# Shaping a minibinder against a Rhizobium album lysozyme inhibitor domain

How can a small protein hold a surface where aromatic side chains lie among acidic residues and glycine-rich loops? It must cover nonpolar surface while compensating polar groups for the water they lose. This is the problem posed by the target, a C-type lysozyme inhibitor domain-containing protein from Rhizobium album.

Target sequence: MAGLLVLSASGIPPAKATVLPSYAGSWDCGVGVFTFTRNTYDAGEGPLTAQRVDVEDGSYHFIFDDGYSFWVSVNGREMQWLSDASGDSFTCSRVTN

Starting minibinder, 82 residues: MRFEEYVELLKLVLRERRINVETLLEILGEVKEAAREEGYSPDEAISALEEAAEEVVAESGNSNADKDYIIFKNAFRRVLLQ

Predicted structure:
Amino acid sequence: MAGLLVLSASGIPPAKATVLPSYAGSWDCGVGVFTFTRNTYDAGEGPLTAQRVDVEDGSYHFIFDDGYSFWVSVNGREMQWLSDASGDSFTCSRVTN
Amino acid sequence: MRFEEYVELLKLVLRERRINVETLLEILGEVKEAAREEGYSPDEAISALEEAAEEVVAESGNSNADKDYIIFKNAFRRVLLQ
């Protein structure tokens, strides 16, 4: 027990270190299921790794090394997905199980 | 409405920015039924839809739309192969 007061050895990691982003997981967007990890996006053809994911006002901007980009924002069990390339937007529902 | 007329309607929807998903999925359902009634196989119908979407992407001149096009290919298969 790291109870060492140890405390010093308190074994509880900071919640932030163990928490996945709100957008992580699978989402039914009507046109298909989009699956996210912290830095990957899979719309059904396999994961694509983002060069960077920026945060702005609670929304996440996925940016890829070829200039493709989109925004996601999560509100409860819904996600809005918006393509910078086309302006297409999907309202998605979290797939659980 | 005939299969090819629904395919032309789909192209109009795909040309719009901020596509209405409900409208897209509804049109895909109608395409599926028209294809079945006119004797097209699901694979033939999907090929026609993919060709139509490729035309729309080519018209846009936006090479970054390729990844959005993959979304529509998967939607076509999701609906037509049900």

Every complex here is a computed model, and every binding outcome is a prediction rather than a measurement.

## Trial 1

Q: With V to I at position 21 and L to T at position 25, is the binder predicted to bind more tightly than the starting design?

A: No; predicted binding is weaker, so neither replacement stays. Both original residues, in helix 2, rest against target G30, and V21 also meets target F90. The variant cannot be placed reliably, so contacts cannot explain the loss.

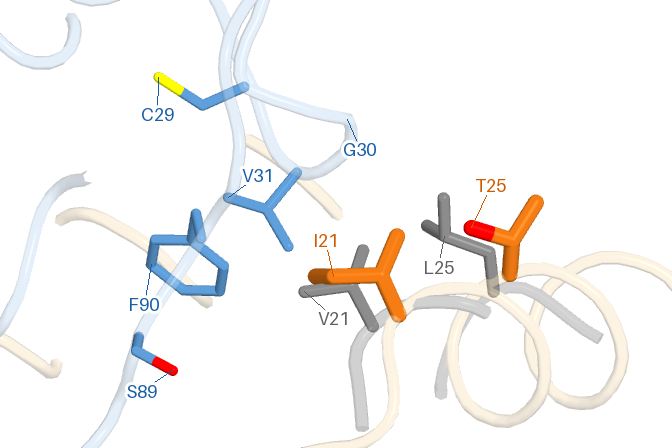
V to I at 21 and L to T at 25 near target G30 and F90, with old side chains gray, new ones orange and target residues blue. Each close-up shows one of several predicted models, with close polar atoms joined by dashes; the text counts only contacts that most of the models share.

## Trial 2

Q: Following N to I at position 62, how does the binder compare with the best design so far?

A: It is predicted to bind comparably, and N62 stays. This loop residue trades a hydrogen bond to the backbone of target A85 for nonpolar contact with it, while binder R17 loses its bond to target S86. Gains and losses may cancel.

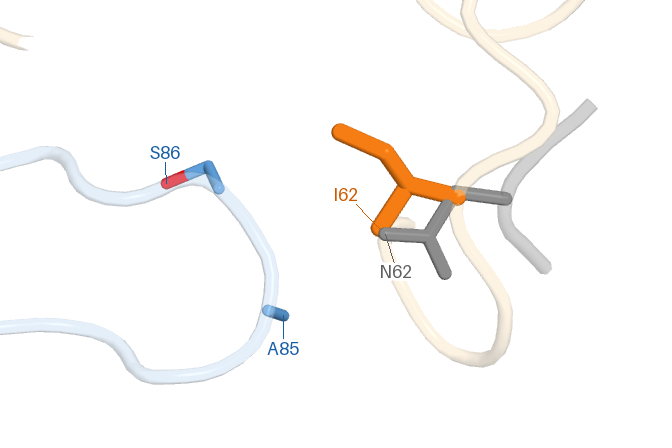
N to I at 62, beside target A85 and S86.

## Trial 3

Q: What is the call on N to V at position 74: keep, cut or indifferent?

A: Keep; predicted binding improves greatly. In helix 4, N74 hydrogen-bonds to the backbone of target A43, whereas valine lies against target G44. A compact nonpolar group plausibly suits the exposed backbone of glycine. Binder K73 also gains a salt bridge to target E45.

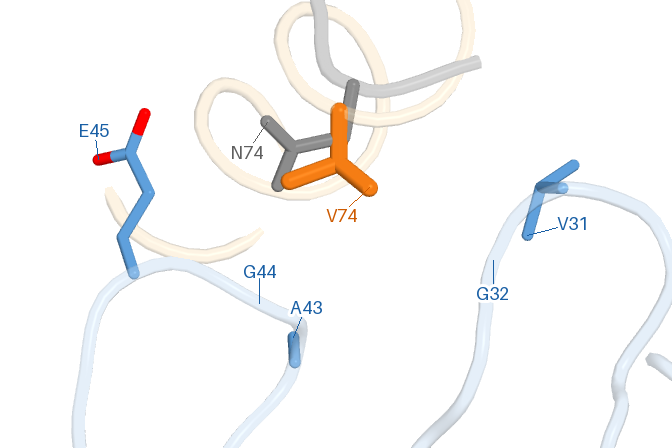
N to V at 74, beside target A43, G44 and E45.

## Trial 4

Q: Could V to F at position 74 cost the binder some of its grip?

A: Yes, the modelled grip loosens sharply, so valine stays. Phenylalanine reaches target E45 as well as G44, but binder K67 loses target F64. The bulky ring may shift the helix.

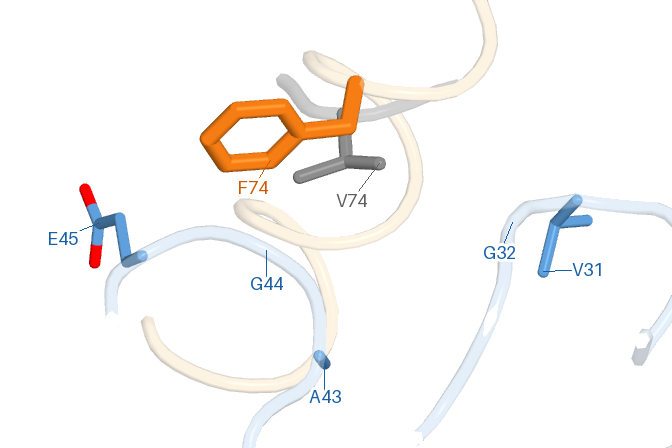
V to F at 74, beside target G44 and E45.

## Trial 5

Q: Is the variant with N to W at position 64 expected to bind more tightly than the best design so far?

A: Yes, predicted binding is tighter, and W64 is carried forward. This helix 4 residue gives up its hydrogen bond and contact with target G67, keeps target Y68 and adds target A85. The broad ring probably buries enough surface to repay the lost bond.

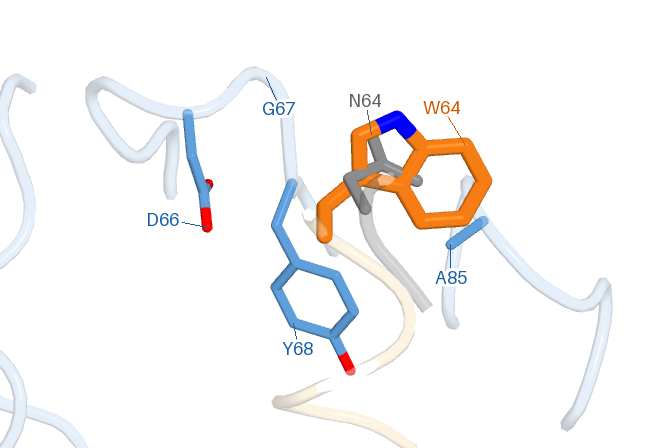
N to W at 64, near target G67, Y68 and A85.

## Trial 6

Q: After R to P at position 17, how does binding compare with the best design so far?

A: It is predicted to be far worse, and R17 remains. This loop arginine hydrogen-bonds to the backbone of target D84, A85 and S86. Proline, which cannot donate hydrogen bonds, only grazes target S86 and D88 and may also distort the loop.

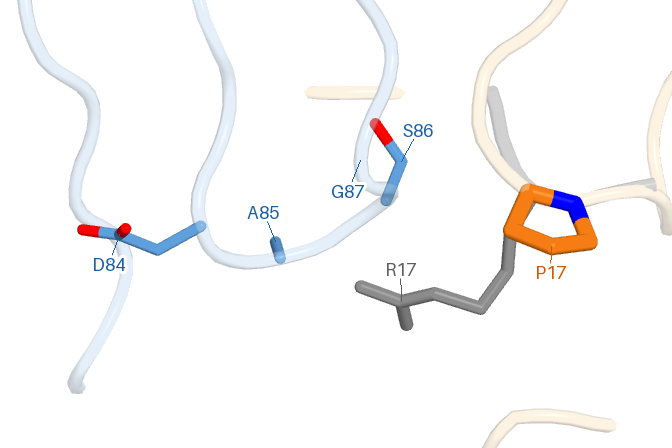
R to P at 17, beside target D84, A85 and S86.

## Trial 7

Q: Keep, cut or indifferent: I to L at position 71?

A: Cut; computed binding worsens greatly. From helix 4, isoleucine nestles among target V31, F34, W81 and F90. Leucine retains the aromatic partners but misses V31. The two side chains are isomers, so the position of the branch appears to matter.

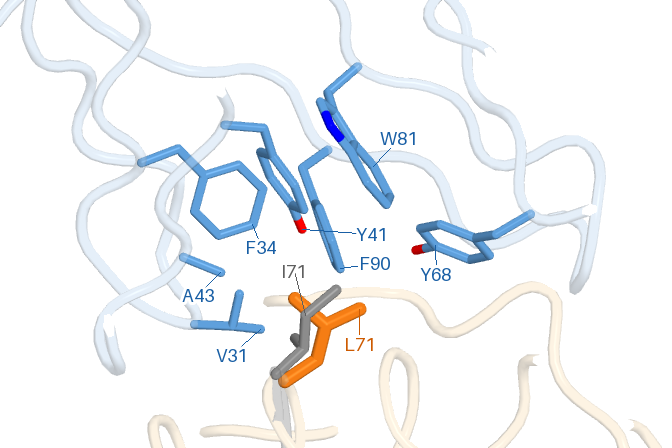
I to L at 71, among target V31, F34, W81 and F90.

## Trial 8

Q: Could R to T at position 17, with K to W at position 67, loosen the binder's hold?

A: Yes, the predicted hold is far weaker, and both are dropped. Threonine loses arginine's bonds to the target backbone. In helix 4, tryptophan keeps lysine's contacts with target L48, F64 and Y68, but swaps the salt bridge to target D66 for a hydrogen bond. Trial 6 makes position 17 a suspect, though neither replacement is isolated.

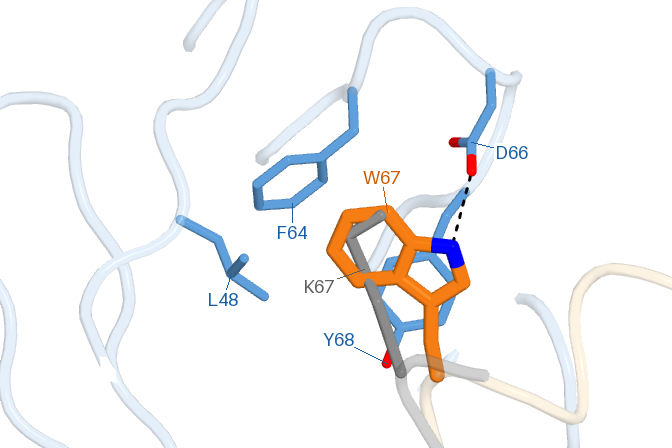
K to W at 67, near target L48, F64, D66 and Y68.

## Trial 9

Q: Does K to R at position 67 give tighter predicted binding than the best design so far?

A: No; predicted binding is much weaker, so lysine stays. Arginine preserves the salt bridge to target D66 and contact with target Y68, but loses target L48 and F64. Binder K73 also loses its salt bridge. Charge alone seems insufficient at this partly nonpolar patch.

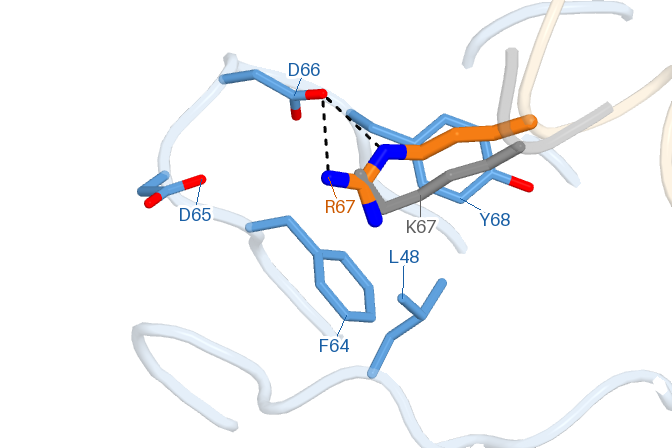
K to R at 67, near target L48, F64, D66 and Y68.

## Trial 10

Q: Following I to Q at position 19, how does the binder fare against the best design so far?

A: It binds comparably in the model, and I19 is retained. Glutamine loses isoleucine's packing against target D88, but this loop position still bonds to D88 through its backbone, which may explain the tolerance.

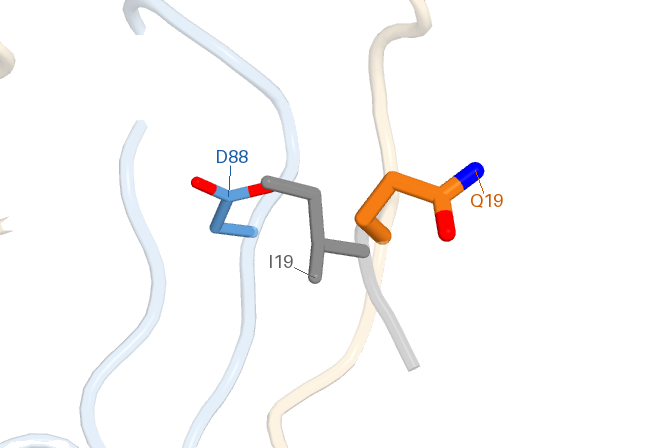
I to Q at 19, beside target D88.

## Trial 11

Q: What is the call on R to G at position 18 with K to Y at position 67?

A: Keep both; predicted binding improves. In the loop, glycine retains the backbone pairing with target S86 but loses contacts with target G87 and D88. Tyrosine lies against target L48 and Y68 and hydrogen-bonds to target D66 in place of the salt bridge. A ring with a polar tip may suit this mixed patch, but the credit belongs to the pair.

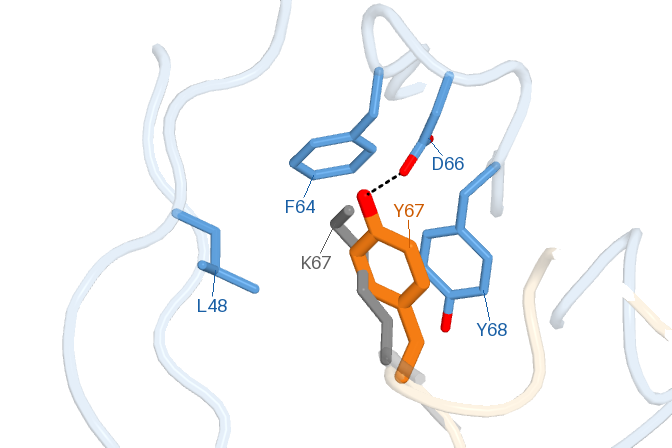
K to Y at 67, near target L48, D66 and Y68.

## Trial 12

Q: Could L to E at position 81 cost the binder some grip?

A: Yes, the predicted grip loosens, so leucine stays. Neither residue at this helix 4 position steadily touches the target, although binder V21 loses target G30. Direct contacts do not explain the result; the binder's own fold may be affected.

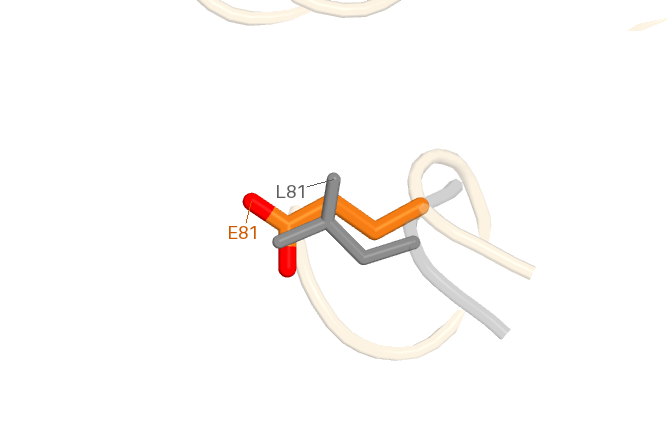
L to E at 81, with no target residue close enough to draw.

## Trial 13

Q: With A to L at position 65, is the binder expected to bind more tightly than the best design so far?

A: No; modelled binding is far weaker, and A65 remains. This helix 4 alanine has no steady target contact. Leucine reaches target A85 and S86, but binder G18 loses its backbone bond to S86 and binder W64 loses A85. The added bulk probably crowds out existing interactions.

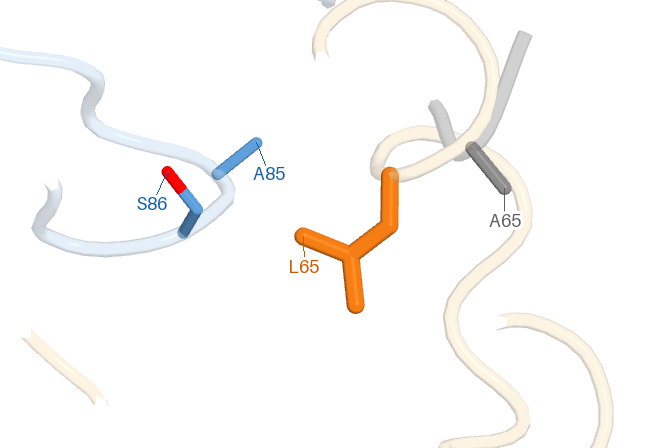
A to L at 65, beside target A85 and S86.

## Trial 14

Q: After R to K at position 78, how does the binder compare with the best design so far?

A: It is predicted to bind far worse, so R78 stays. From helix 4, arginine forms a salt bridge with target D28, bonds to the backbone of target G30 and covers target G32. Lysine only brushes that loop, presumably lacking the reach and forked tip to engage these partners together.

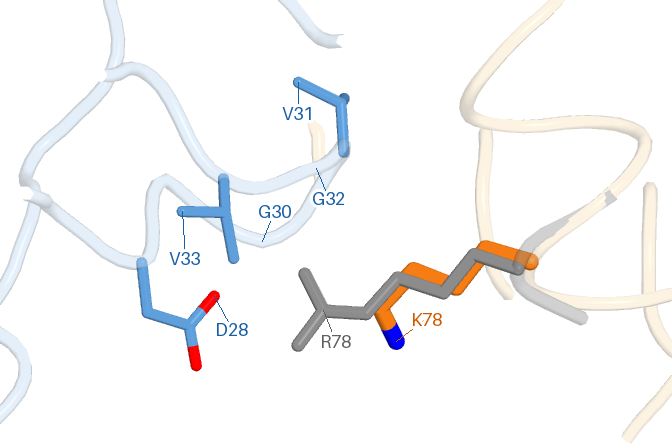
R to K at 78, near target D28, G30 and G32.

## Trial 15

Q: Keep, cut or indifferent: V to A at position 21 with F to Y at position 72?

A: Keep both; computed binding improves. Alanine retains target F90 while releasing target G30 and V31. In helix 4, F72 has no steady target contact, but tyrosine touches and hydrogen-bonds to target D88. Binder I19 also gains a backbone bond with target S89. The hydroxyl, a closer fit allowed by alanine, or both may be responsible.

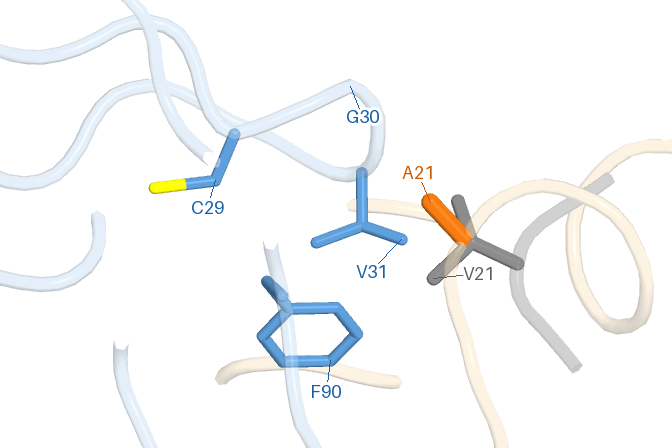
V to A at 21, near target G30, V31 and F90.

## Trial 16

Q: Could G to T at position 18, with K to N at position 73, weaken the binder's hold?

A: Yes, the modelled hold weakens, and neither is kept. Threonine preserves glycine's backbone bonds and adds contact with target G87. In helix 4, neutral asparagine forfeits the salt bridge to target E45, a plausible cause that this pairing cannot confirm.

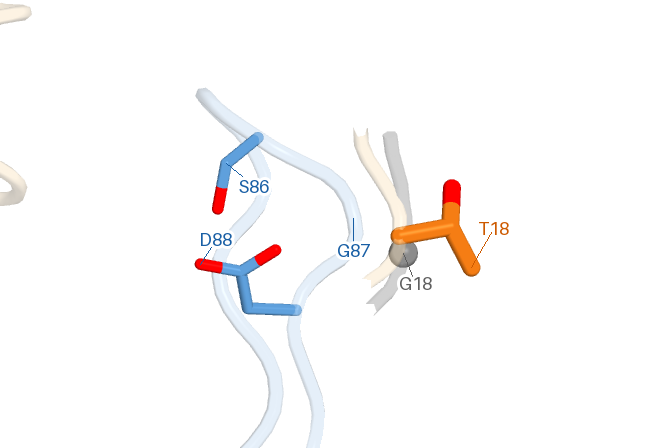
G to T at 18, beside target S86, G87 and D88.

## Trial 17

Q: Is the variant with I to R at position 71 predicted to bind more tightly than the best design so far?

A: No; predicted binding is far weaker, so I71 stays. Arginine keeps the aromatic contacts and gains a salt bridge to target D88 but, like leucine, loses target V31. Burying a charge probably adds to the cost of a poorer fit.

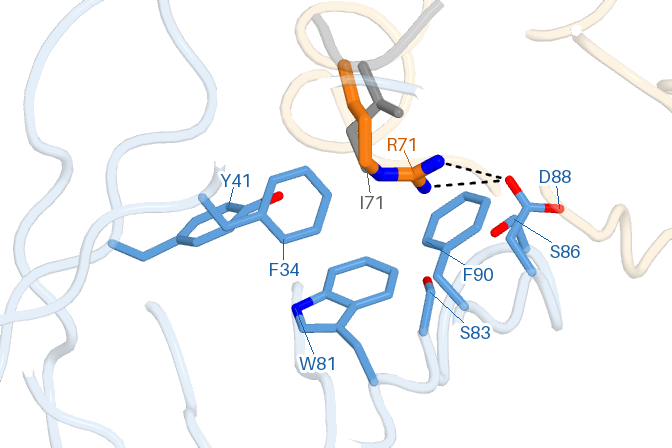
I to R at 71, among target F34, W81, D88 and F90.

## Trial 18

Q: Following I to V at position 19 and Y to F at position 72, how does binding compare with the best design so far?

A: It is computed to be far worse, and both are discarded. Valine keeps the backbone bonds but no longer rests against target D88, while phenylalanine loses the hydrogen bond to that residue. Since position 19 tolerates glutamine in trial 10, the missing hydroxyl is the likelier cause, though it is not tested alone.

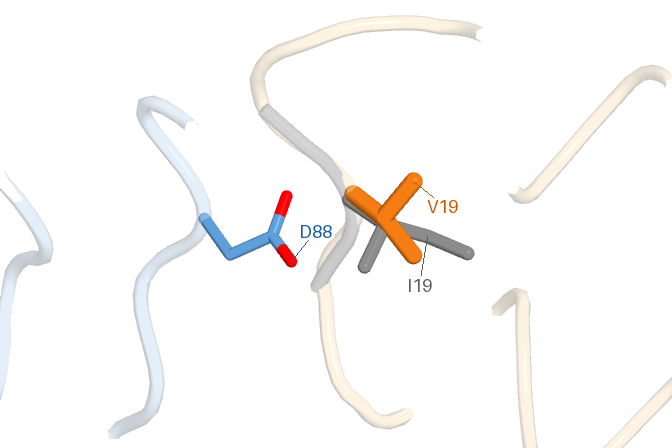
I to V at 19, beside target D88.

## Trial 19

Q: What is the call on A to Y at position 21?

A: Cut; predicted binding worsens greatly. Tyrosine touches target F90 as alanine does, but binder G18 and I19 lose backbone bonds to target D88 and S89, respectively. The large ring may push the binder's loop out of place.

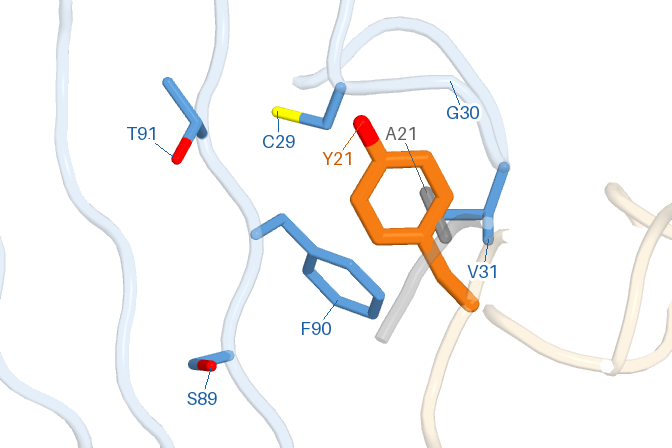
A to Y at 21, near target G30, S89 and F90.

## What this target wants from a binder

The best design overall comes from trial 15: MRFEEYVELLKLVLRERGINAETLLEILGEVKEAAREEGYSPDEAISALEEAAEEVVAESGNSWADYDYIIYKVAFRRVLLQ

It carries G18, A21, W64, Y67, Y72 and V74 in place of the starting residues. Its interface is modelled with confidence, and it is predicted to bind far better than the start.

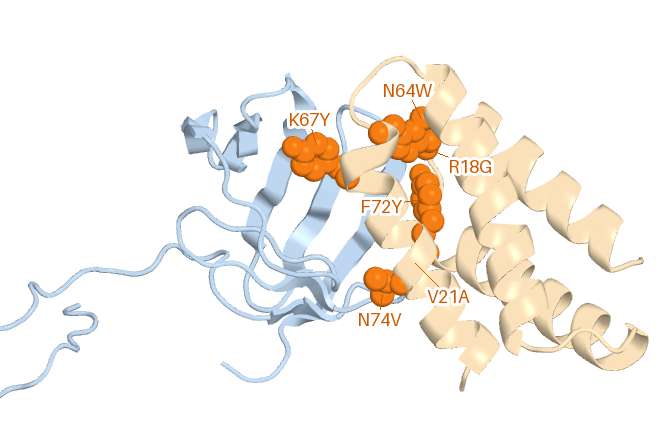
The final complex, with the target pale blue, the binder pale orange and side chains that differ from the start as orange spheres.

The predictions favor an interface carried by the binder's helix 4. Isoleucine at 71 fits the cluster of target V31, F34, W81 and F90, compact valine at 74 covers target G44, and tryptophan is preferred to asparagine at 64. Polar partners meet the target's acids: binder R78 with D28, K73 with E45, Y67 with D66 and Y72 with D88, although support for the last three comes from paired replacements. The binder loop at 17 to 19 adds hydrogen bonds along target A85 to S89, with arginine favored at 17.

The predictions argue against bulky side chains at binder positions 21, 65 and 74, proline at 17, arginine at 71 and glutamate at 81. They also warn against trusting chemical resemblance: leucine at 71, arginine at 67 and lysine at 78 each look conservative, yet each loses specific contacts and is predicted to bind far worse.